# Shaping a minibinder against a bacterial pyrophosphokinase

The target surface is formed by two helices and the loops that follow them, with small and oily side chains bordered by charged ones. It belongs to the bacterial enzyme 2-amino-4-hydroxy-6-hydroxymethyldihydropteridine pyrophosphokinase.

Target sequence: MTSAALAFGSNLGDSAGMIGRAIEALDAMTGVSVTARSSLYATPPWGVEDQPDFVNACALVETGLAPLELLIACKDLEAALGRMPGERWGPRFIDIDVLWMDGVSVESERLTLPHPRMTERAFVLVPLTEIAPELIVGGRAVADWVSSVEAGGIRKLTD

Starting binder, 65 residues: NVLKEYKKIKSLSSEINPGYLHLAYFYLRQYLRAKKLGIKQEKKAEKLFYKTLKEAYEDKKKREQ

Predicted starting complex, target first:
């Protein structure tokens, strides 16, 4: 069993409900157990004022899946959830990324771990700091990384 | 049982939103594998499978009204 960190994002329809469903589904996957989940966080959209906020969260899991197997499972779930009907015209959007796996460093066509941009993204670092402040990426704790990025406009969602 | 209920809802595929069928099938696969391995995900997958079916039938009923 290996610890892994995952990121979730949605900006269409019931984004909070979609992320909640994704985390429940991960916890029901063969060989995956959710060990922690962050609060939901809203981020204002860039540039266009009429778009809904992005909602983001992170989770920690324990898994017996290999790195690529975990990615494929997340993408299969992403596809299944993205076909669910939305209250707005079209399918719901959900994005599920593999951020990090304990003791794993991979750089391949399909997968790079740790995720190459996680240390630059406040919408990843803020929720991840809530559940794993001491997690080390690139020689630095996530809590240290989060202090180095602009996190203005990100707010924790209650309820 | 889980297989019987999946075959039943799949036989109604023209009346059920495809997204619910895909998610129900996802949980069916997780259930069957977890049952074979004897792991705790079996009960979690079964619960979510039936929750998905309930939502699928509720969605169908709502659209028919």
């Amino acid at each position: 069993m290996t610890s892994a960190a995952l990121a979730f994002g949605s900006n269409l329809g019931d984004s909070a409900g979609m992320i909640g469903r994704a985390i429940e589904a991960l916890d029901a996957m063969t060989g995956v157990s959710v060990t922690a989940r962050s609060s939901l966080y809203a981020t204002p959209p860039w540039g266009v004022e009429d778009q809904p906020d992005f909602v983001n969260a992170c989770a920690l899991v324990e898994t017996g899946l290999a790195p690529l197997e975990l990615l494929i499972a997340c993408k299969d779930l992403e596809a299944a959830l993205g076909r669910m009907p939305g209250e707005r015209w079209g399918p719901r959007f959900i994005d599920i990324d593999v951020l990090w796996m304990d003791g794993v460093s991979v750089e391949s066509e399909r997968l790079t771990l740790p995720h190459p941009r996680m240390t630059e993204r406040a919408f990843v670092l803020v929720p991840l700091t809530e559940i794993a402040p001491e997690l080390i990426v690139g020689g630095r704790a996530v809590a240290d990384w989060v202090s180095s990025v602009e996190a203005g406009g990100i707010r924790k969602l209650t309820d | 049982n889980v297989l019987k209920e999946y075959k039943k809802i799949k036989s109604l595929s023209s009346e059920i939103n495809p997204g619910y069928l895909h998610l129900a099938y996802f949980y069916l696969r997780q259930y069957l594998r977890a049952k074979k391995l004897g792991i705790k995900q079996e009960k979690k997958a079964e619960k979510l499978f039936y929750k998905t079916l309930k939502e699928a039938y509720e969605d169908k009923k709502k659209r028919e009204q």

All structures and binding changes here are computed, not measured in a laboratory. Each design modifies the current lead, initially the starting binder, and its substitutions carry forward only if it takes the lead.

## 1. L37N/K40H

Does L37N/K40H retain, exceed or fall short of the starting binder's predicted binding? It retains it, so the lead stands. Binder residue 37 grazes target Thr30 either way, and His40 gives up only a marginal contact with target Ser33.

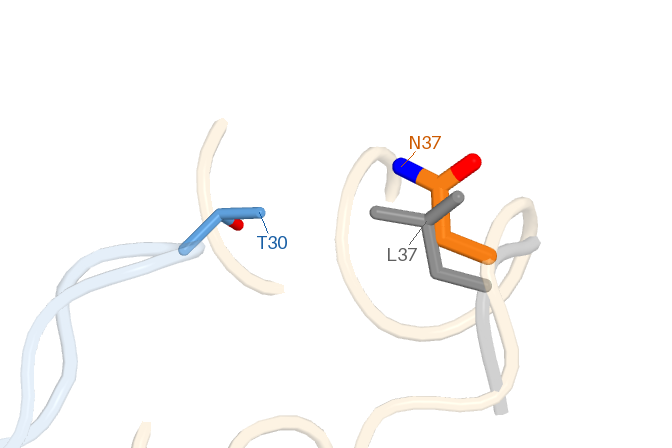
L37N beside target Thr30, with the old side chain gray, the new one orange and target residues blue. Only one of the repeated predictions is pictured each time, with dashes for its possible hydrogen bonds; only those that persist from model to model count as bonds in the text.

## 2. H22R/I39T

Is H22R/I39T a help, a hindrance or neither for predicted binding? A great help, and it takes the lead. In a binder loop, Thr39 keeps isoleucine's contact with target Thr30 and adds a hydrogen bond. Arg22 loses histidine's hydrogen bond to target Arg83 and only skims the surface nearby. These contacts hardly explain so large a gain, and neither substitution can be credited alone.

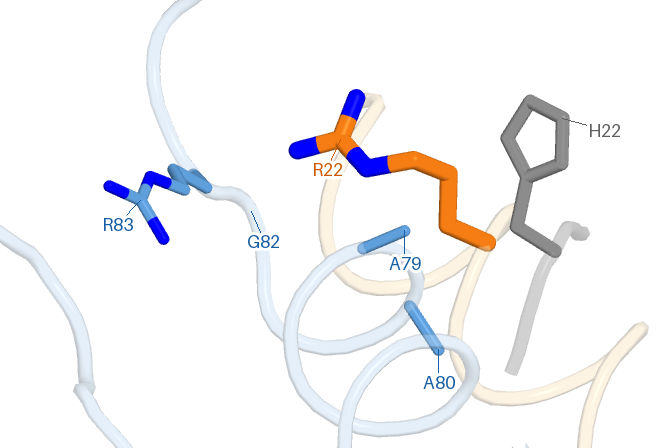
H22R near target Ala79, Ala80, Gly82 and Arg83.

## 3. L23F/R29K/T39H/A45V

In predicted binding, is L23F/R29K/T39H/A45V an improvement or a regression? A large regression. Phe23 and Val45 gain packing, but Lys29 loses the salt bridge to target Asp76, and His39 the hydrogen bond to target Thr30. Binder Gln41 also releases target Met29, Thr30 and Val32, so added bulk may unseat this end.

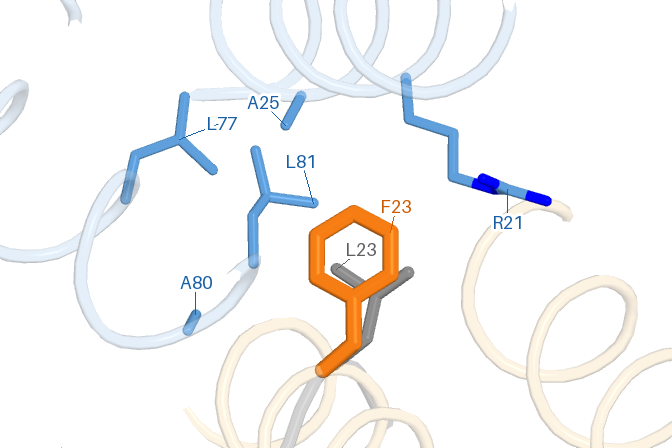
L23F among target Arg21, Ala25, Ala80 and Leu81.

## 4. R22P/F26L/R29E/Q41R

True or false: R22P/F26L/R29E/Q41R is predicted to bind less tightly than the current lead? True, by far, and it cannot be placed reliably. Proline may disrupt the binder's second helix, while Glu29 would bring a like charge toward target Asp76.

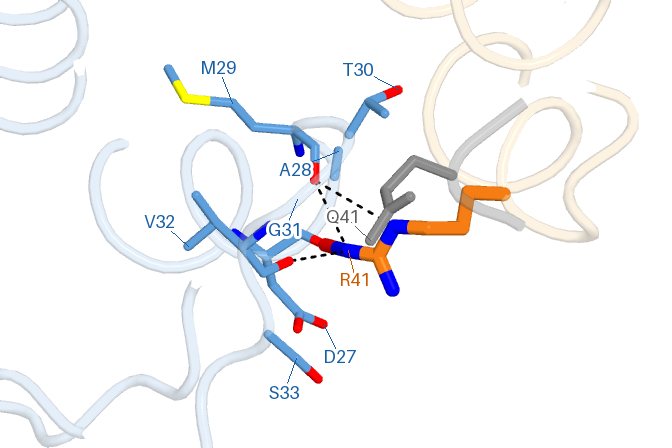
Q41R near target Ala28, Met29, Thr30 and Val32.

## 5. K10F/R22F/E64D

Does K10F/R22F/E64D match, exceed or fall short of the lead's modelled binding? It falls far short. Binder positions 10 and 64 lie outside the interface. Phe22 settles against target Arg83, while the binder loses links to target Ala80, Asp76 and Thr30, suggesting an unfavorable shift in its seating.

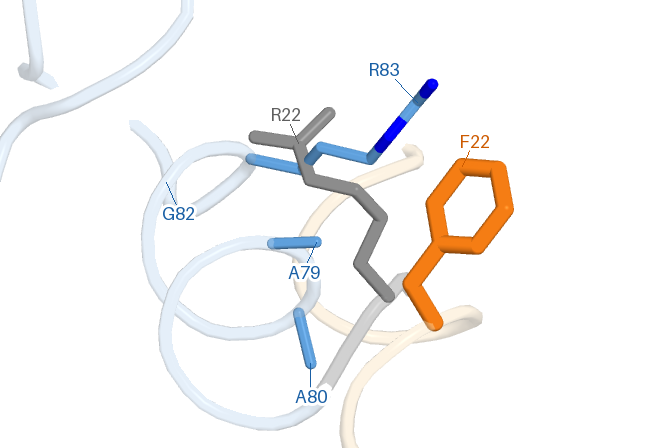
R22F beside target Ala79, Ala80, Gly82 and Arg83.

## 6. F26W/R29K

What is your verdict on F26W/R29K: help, hindrance or neither? Neither, really, in predicted binding, so the lead stays. Trp26 covers much the same hydrophobic patch as phenylalanine: target Ala25, Met29, Leu77 and Ala80. The salt bridge to target Asp76 and binder Thr39's hydrogen bond both vanish, so they seem dispensable, though new hydrogen bonds elsewhere may compensate.

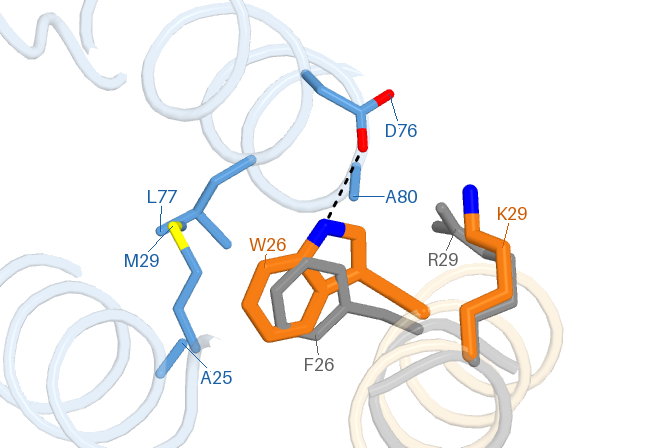
F26W/R29K with target Ala25, Met29, Asp76, Leu77 and Ala80.

## 7. L21F/R22F/Y27F/R29K

Is L21F/R22F/Y27F/R29K an improvement or a regression? A large predicted regression. Phe21 makes no lasting contact, Phe22 grazes target Ala80, and Phe27 keeps tyrosine's contact with target Ala25. R29K is tolerated in design 6, whereas R22F also appears in design 5. Suspicion falls on Phe22, though the contacts leave the loss unexplained.

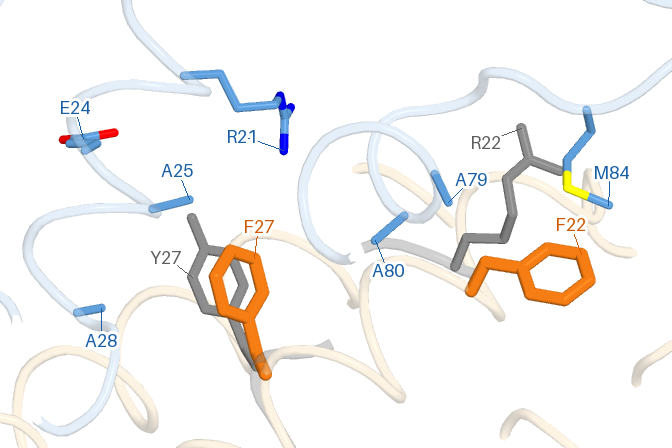
R22F/Y27F near target Ala25, Ala28, Ala79 and Ala80.

## 8. I9L/S14K/R22K/Q30N

True or false: I9L/S14K/R22K/Q30N weakens predicted binding? True. Binder positions 9 and 14 stay clear of the target. Lys22 leans on target Ala80 and Arg83, and Asn30 hydrogen-bonds to target Thr30. However, binder Thr39 lets go of that threonine and binder Phe26 of that alanine, so the new contacts may come at the expense of others.

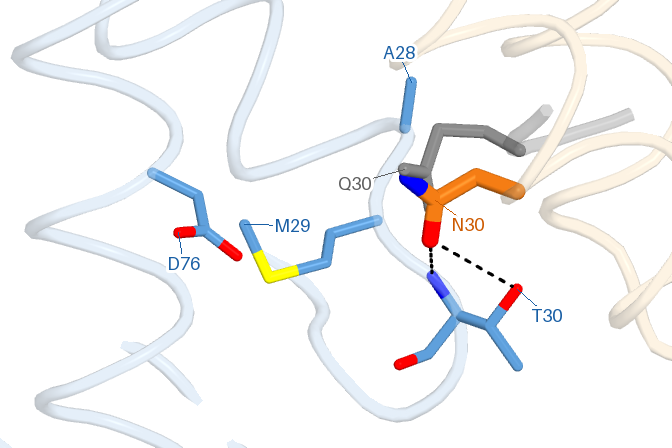
Q30N beside target Ala28, Met29, Thr30 and Asp76.

## 9. F26R/A34S/A45L/E55K

Does F26R/A34S/A45L/E55K retain, exceed or fall short of the lead's predicted binding? It falls far short, with no dependable bound arrangement. Arg26 would put a charge into the hydrophobic patch that phenylalanine covers, and Lys55 could repel target Arg21.

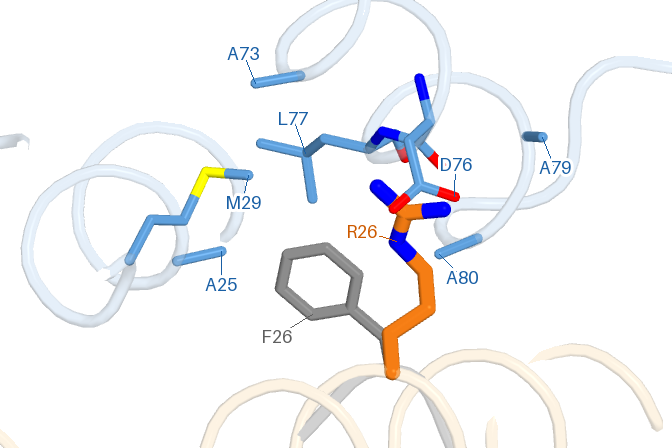
F26R laid onto the earlier design's pose, near target Met29, Leu77 and Ala80.

## 10. R22Y/Y27L/Q41L

Does R22Y/Y27L/Q41L help, hinder or do neither? It greatly hinders predicted binding, leaving the binder's placement uncertain. Leu41 lacks the amide with which glutamine can hydrogen-bond to the backbone of target Val32, although the other substitutions may matter as much.

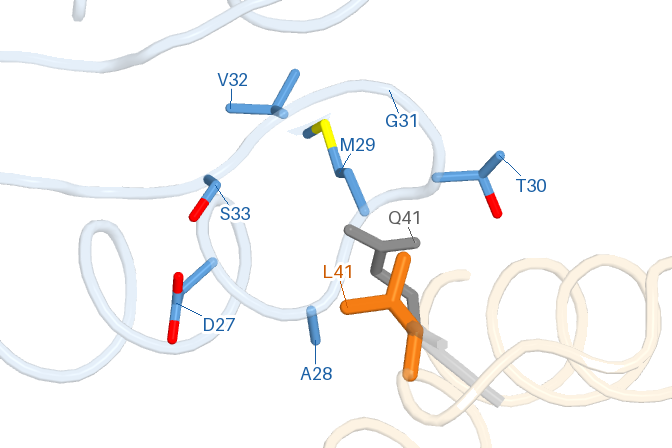
Q41L near target Ala28, Met29, Thr30 and Val32.

## 11. K10M/G19F/L37A

For modelled binding, is K10M/G19F/L37A an improvement or a regression? An improvement, and the new lead. Where binder Gly19 only brushes target Ala80, Phe19 reaches target Arg21, Leu81 and Pro91. Met10 makes no steady contact and Ala37 remains peripheral, so the ring's added packing is a plausible but unisolated cause. Binder Arg22 also gains a hydrogen bond to the backbone of target Gly82.

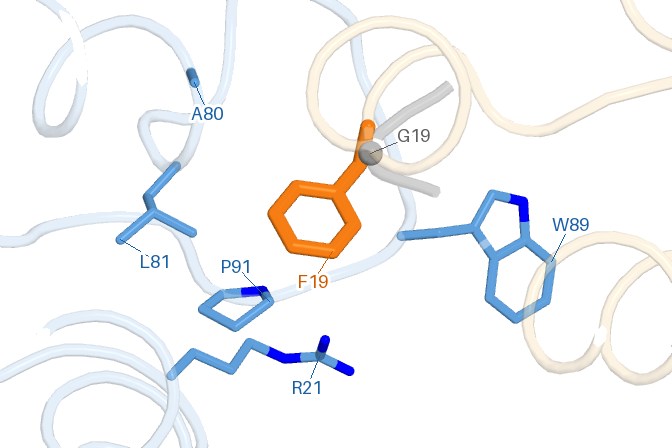
G19F among target Arg21, Leu81, Trp89 and Pro91.

## 12. Y20D/F26R/K40A/A45Q

True or false: Y20D/F26R/K40A/A45Q is expected to bind less tightly than the current lead? True, much less, and no trustworthy complex emerges. Of the replaced residues, only Phe26 has substantial target contacts, which again suggests that its oily patch rejects a charge.

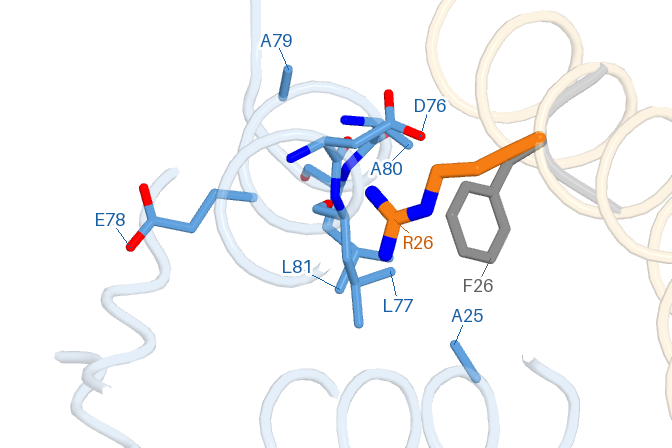
F26R overlaid on the earlier design's pose, near target Ala25, Leu77 and Ala80.

## 13. F19R/F26Y/K44R

Does F19R/F26Y/K44R match, exceed or fall short of the lead's computed binding? It falls short. Arg19 loses all of phenylalanine's packing, and Tyr26 leaves target Ala25 and Met29 while meeting Asp76. Arg44 keeps the salt bridge to target Asp27 and adds a hydrogen bond, apparently too little to offset the lost hydrophobic contact.

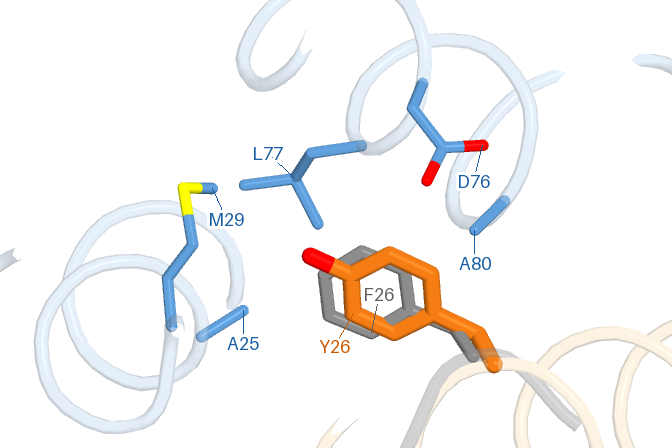
F26Y with target Ala25, Met29, Asp76, Leu77 and Ala80.

## 14. N17V/L23A/Q30F

Would you call N17V/L23A/Q30F a help, a hindrance or neither? A major predicted hindrance, with no convincing docking. Phe30 may be too bulky for glutamine's place against target Met29. Replacing binder Asn17, which rests on target Trp89, or shortening binder Leu23 could also contribute.

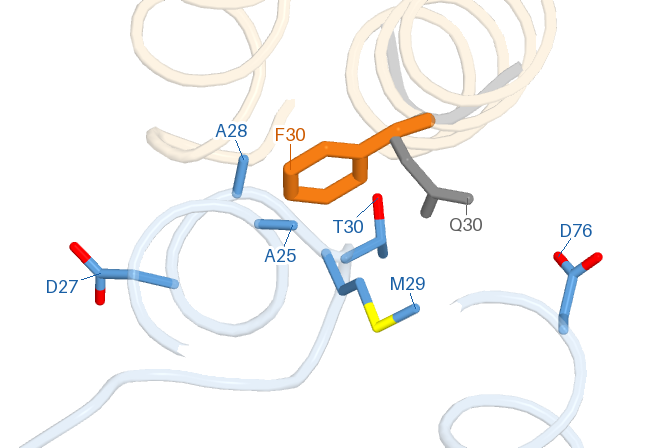
Q30F superimposed on the earlier design's pose, near target Ala28, Met29 and Thr30.

## 15. S14D/E15K/R22K/K40E

Is S14D/E15K/R22K/K40E an improvement or a regression? Neither; predicted binding is on par, and the lead stays. Lys22 preserves arginine's contacts with target Gly82 and Met84, but loses its salt bridge to target Glu87 and approaches the positive target Arg92. Added packing against target Ala80 may compensate. The other substituted positions make little or no contact.

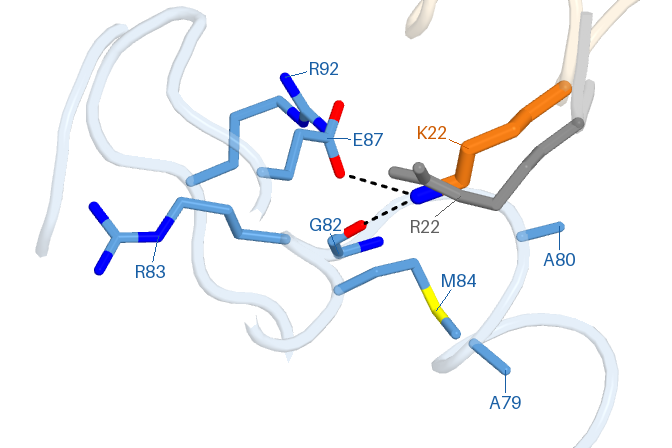
R22K near target Gly82, Met84, Glu87 and Arg92.

## 16. N1S/Q30L/K40P/K51R

True or false: N1S/Q30L/K40P/K51R is predicted to bind less tightly? False; predicted binding is tighter, and it becomes the lead. Leu30 extends glutamine's contact with target Met29 to Ala28, plausibly a better match for this nonpolar spot. Arg51 keeps the salt bridge to target Glu24 despite nearing target Arg21, while Ser1 and Pro40 have no steady partners. Their separate effects are unknown.

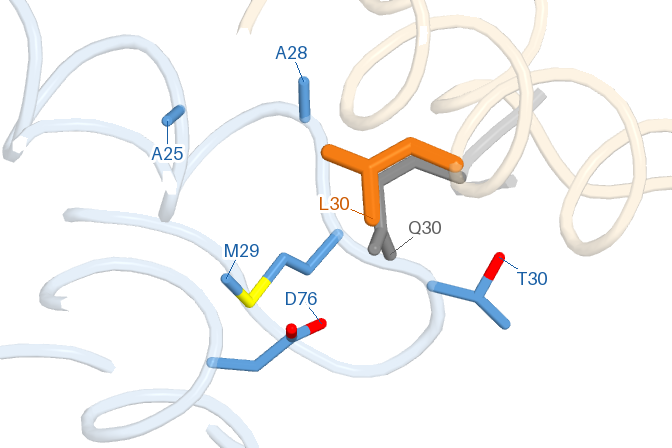
Q30L beside target Ala25, Ala28, Met29 and Thr30.

## 17. F19M/L23F/F26Y/L48I

Does F19M/L23F/F26Y/L48I retain, exceed or fall short of the lead's predicted binding? It falls short. Met19 gives up target Leu81, although Phe23 now meets it. Tyr26 loses contact with target Asp76, and Ile48 stays against target Glu24. As in design 13, binder Phe19 and Phe26 are replaced together, so either could account for the decline.

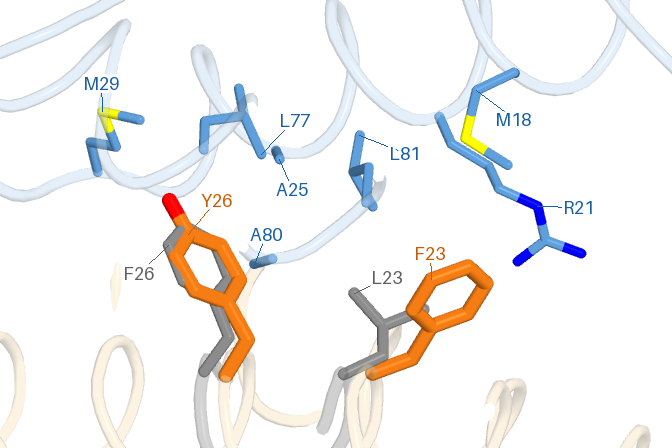
F26Y/L23F among target Arg21, Leu77, Ala80 and Leu81.

## 18. R22L/L30Y/R51Y

Is R22L/L30Y/R51Y a help, a hindrance or neither? A severe hindrance to predicted binding, with no reliable placement. Leu22 cannot reproduce arginine's hydrogen bonds to the target backbone or its salt bridge to target Glu87. Tyr51 removes the charge paired with target Glu24, and Tyr30 may crowd leucine's site.

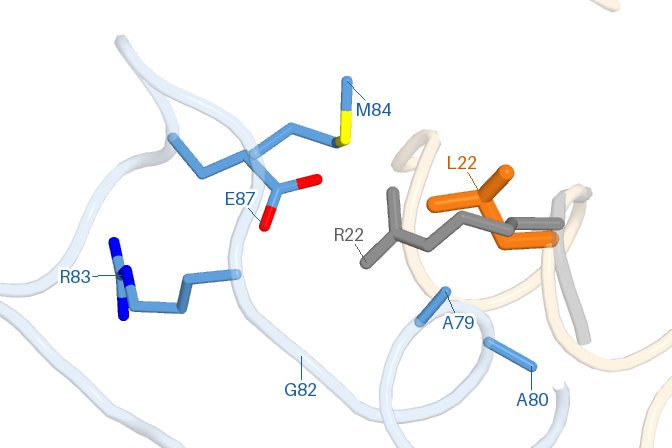
R22L laid onto the earlier design's pose, near target Ala80, Gly82, Met84 and Glu87.

## What this target wants

Design 16 is the best overall, with predicted binding far better than the start and a confidently modelled interface. It carries N1S/K10M/G19F/H22R/Q30L/L37A/I39T/K40P/K51R.

Final sequence: SVLKEYKKIMSLSSEINPFYLRLAYFYLRLYLRAKKAGTPQEKKAEKLFYRTLKEAYEDKKKREQ

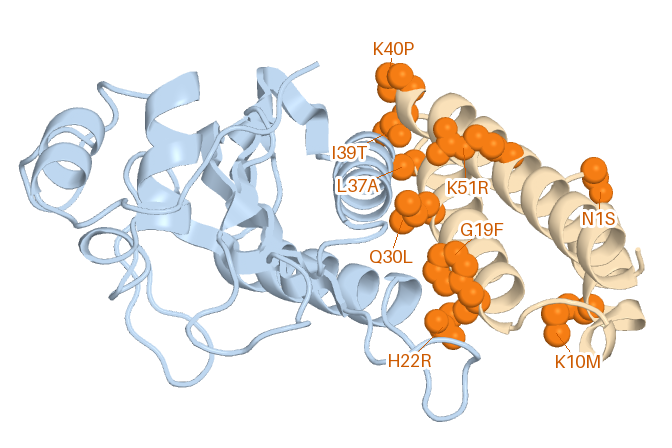
The final complex, with the target pale blue, the binder pale orange and side chains that differ from the start as orange spheres.

Because substitutions always come in groups, individual preferences are inferences. The predictions favor a hydrophobic face on the binder's second helix: Phe19 against target Leu81, Phe26 against target Leu77 and Ala80, and Leu30 against target Ala28 and Met29. Tryptophan appears tolerable at binder position 26.

Around that face, they favor polar partners. Binder Arg22 hydrogen-bonds to the backbone of target Ala79, Ala80 and Gly82 and pairs with target Glu87; lysine there appears in one level design and one poorer one. Binder Thr39 and Gln41 hold target Thr30 and Val32, though the threonine's bond seems expendable. Binder Lys44, Arg51 and Glu55 complement target Asp27, Glu24 and Arg21, respectively.

The predictions disfavor binders with aromatic residues, leucine or proline at 22; arginine, leucine or tyrosine at 26; aromatic rings at 30; and arginine or leucine in place of Gln41.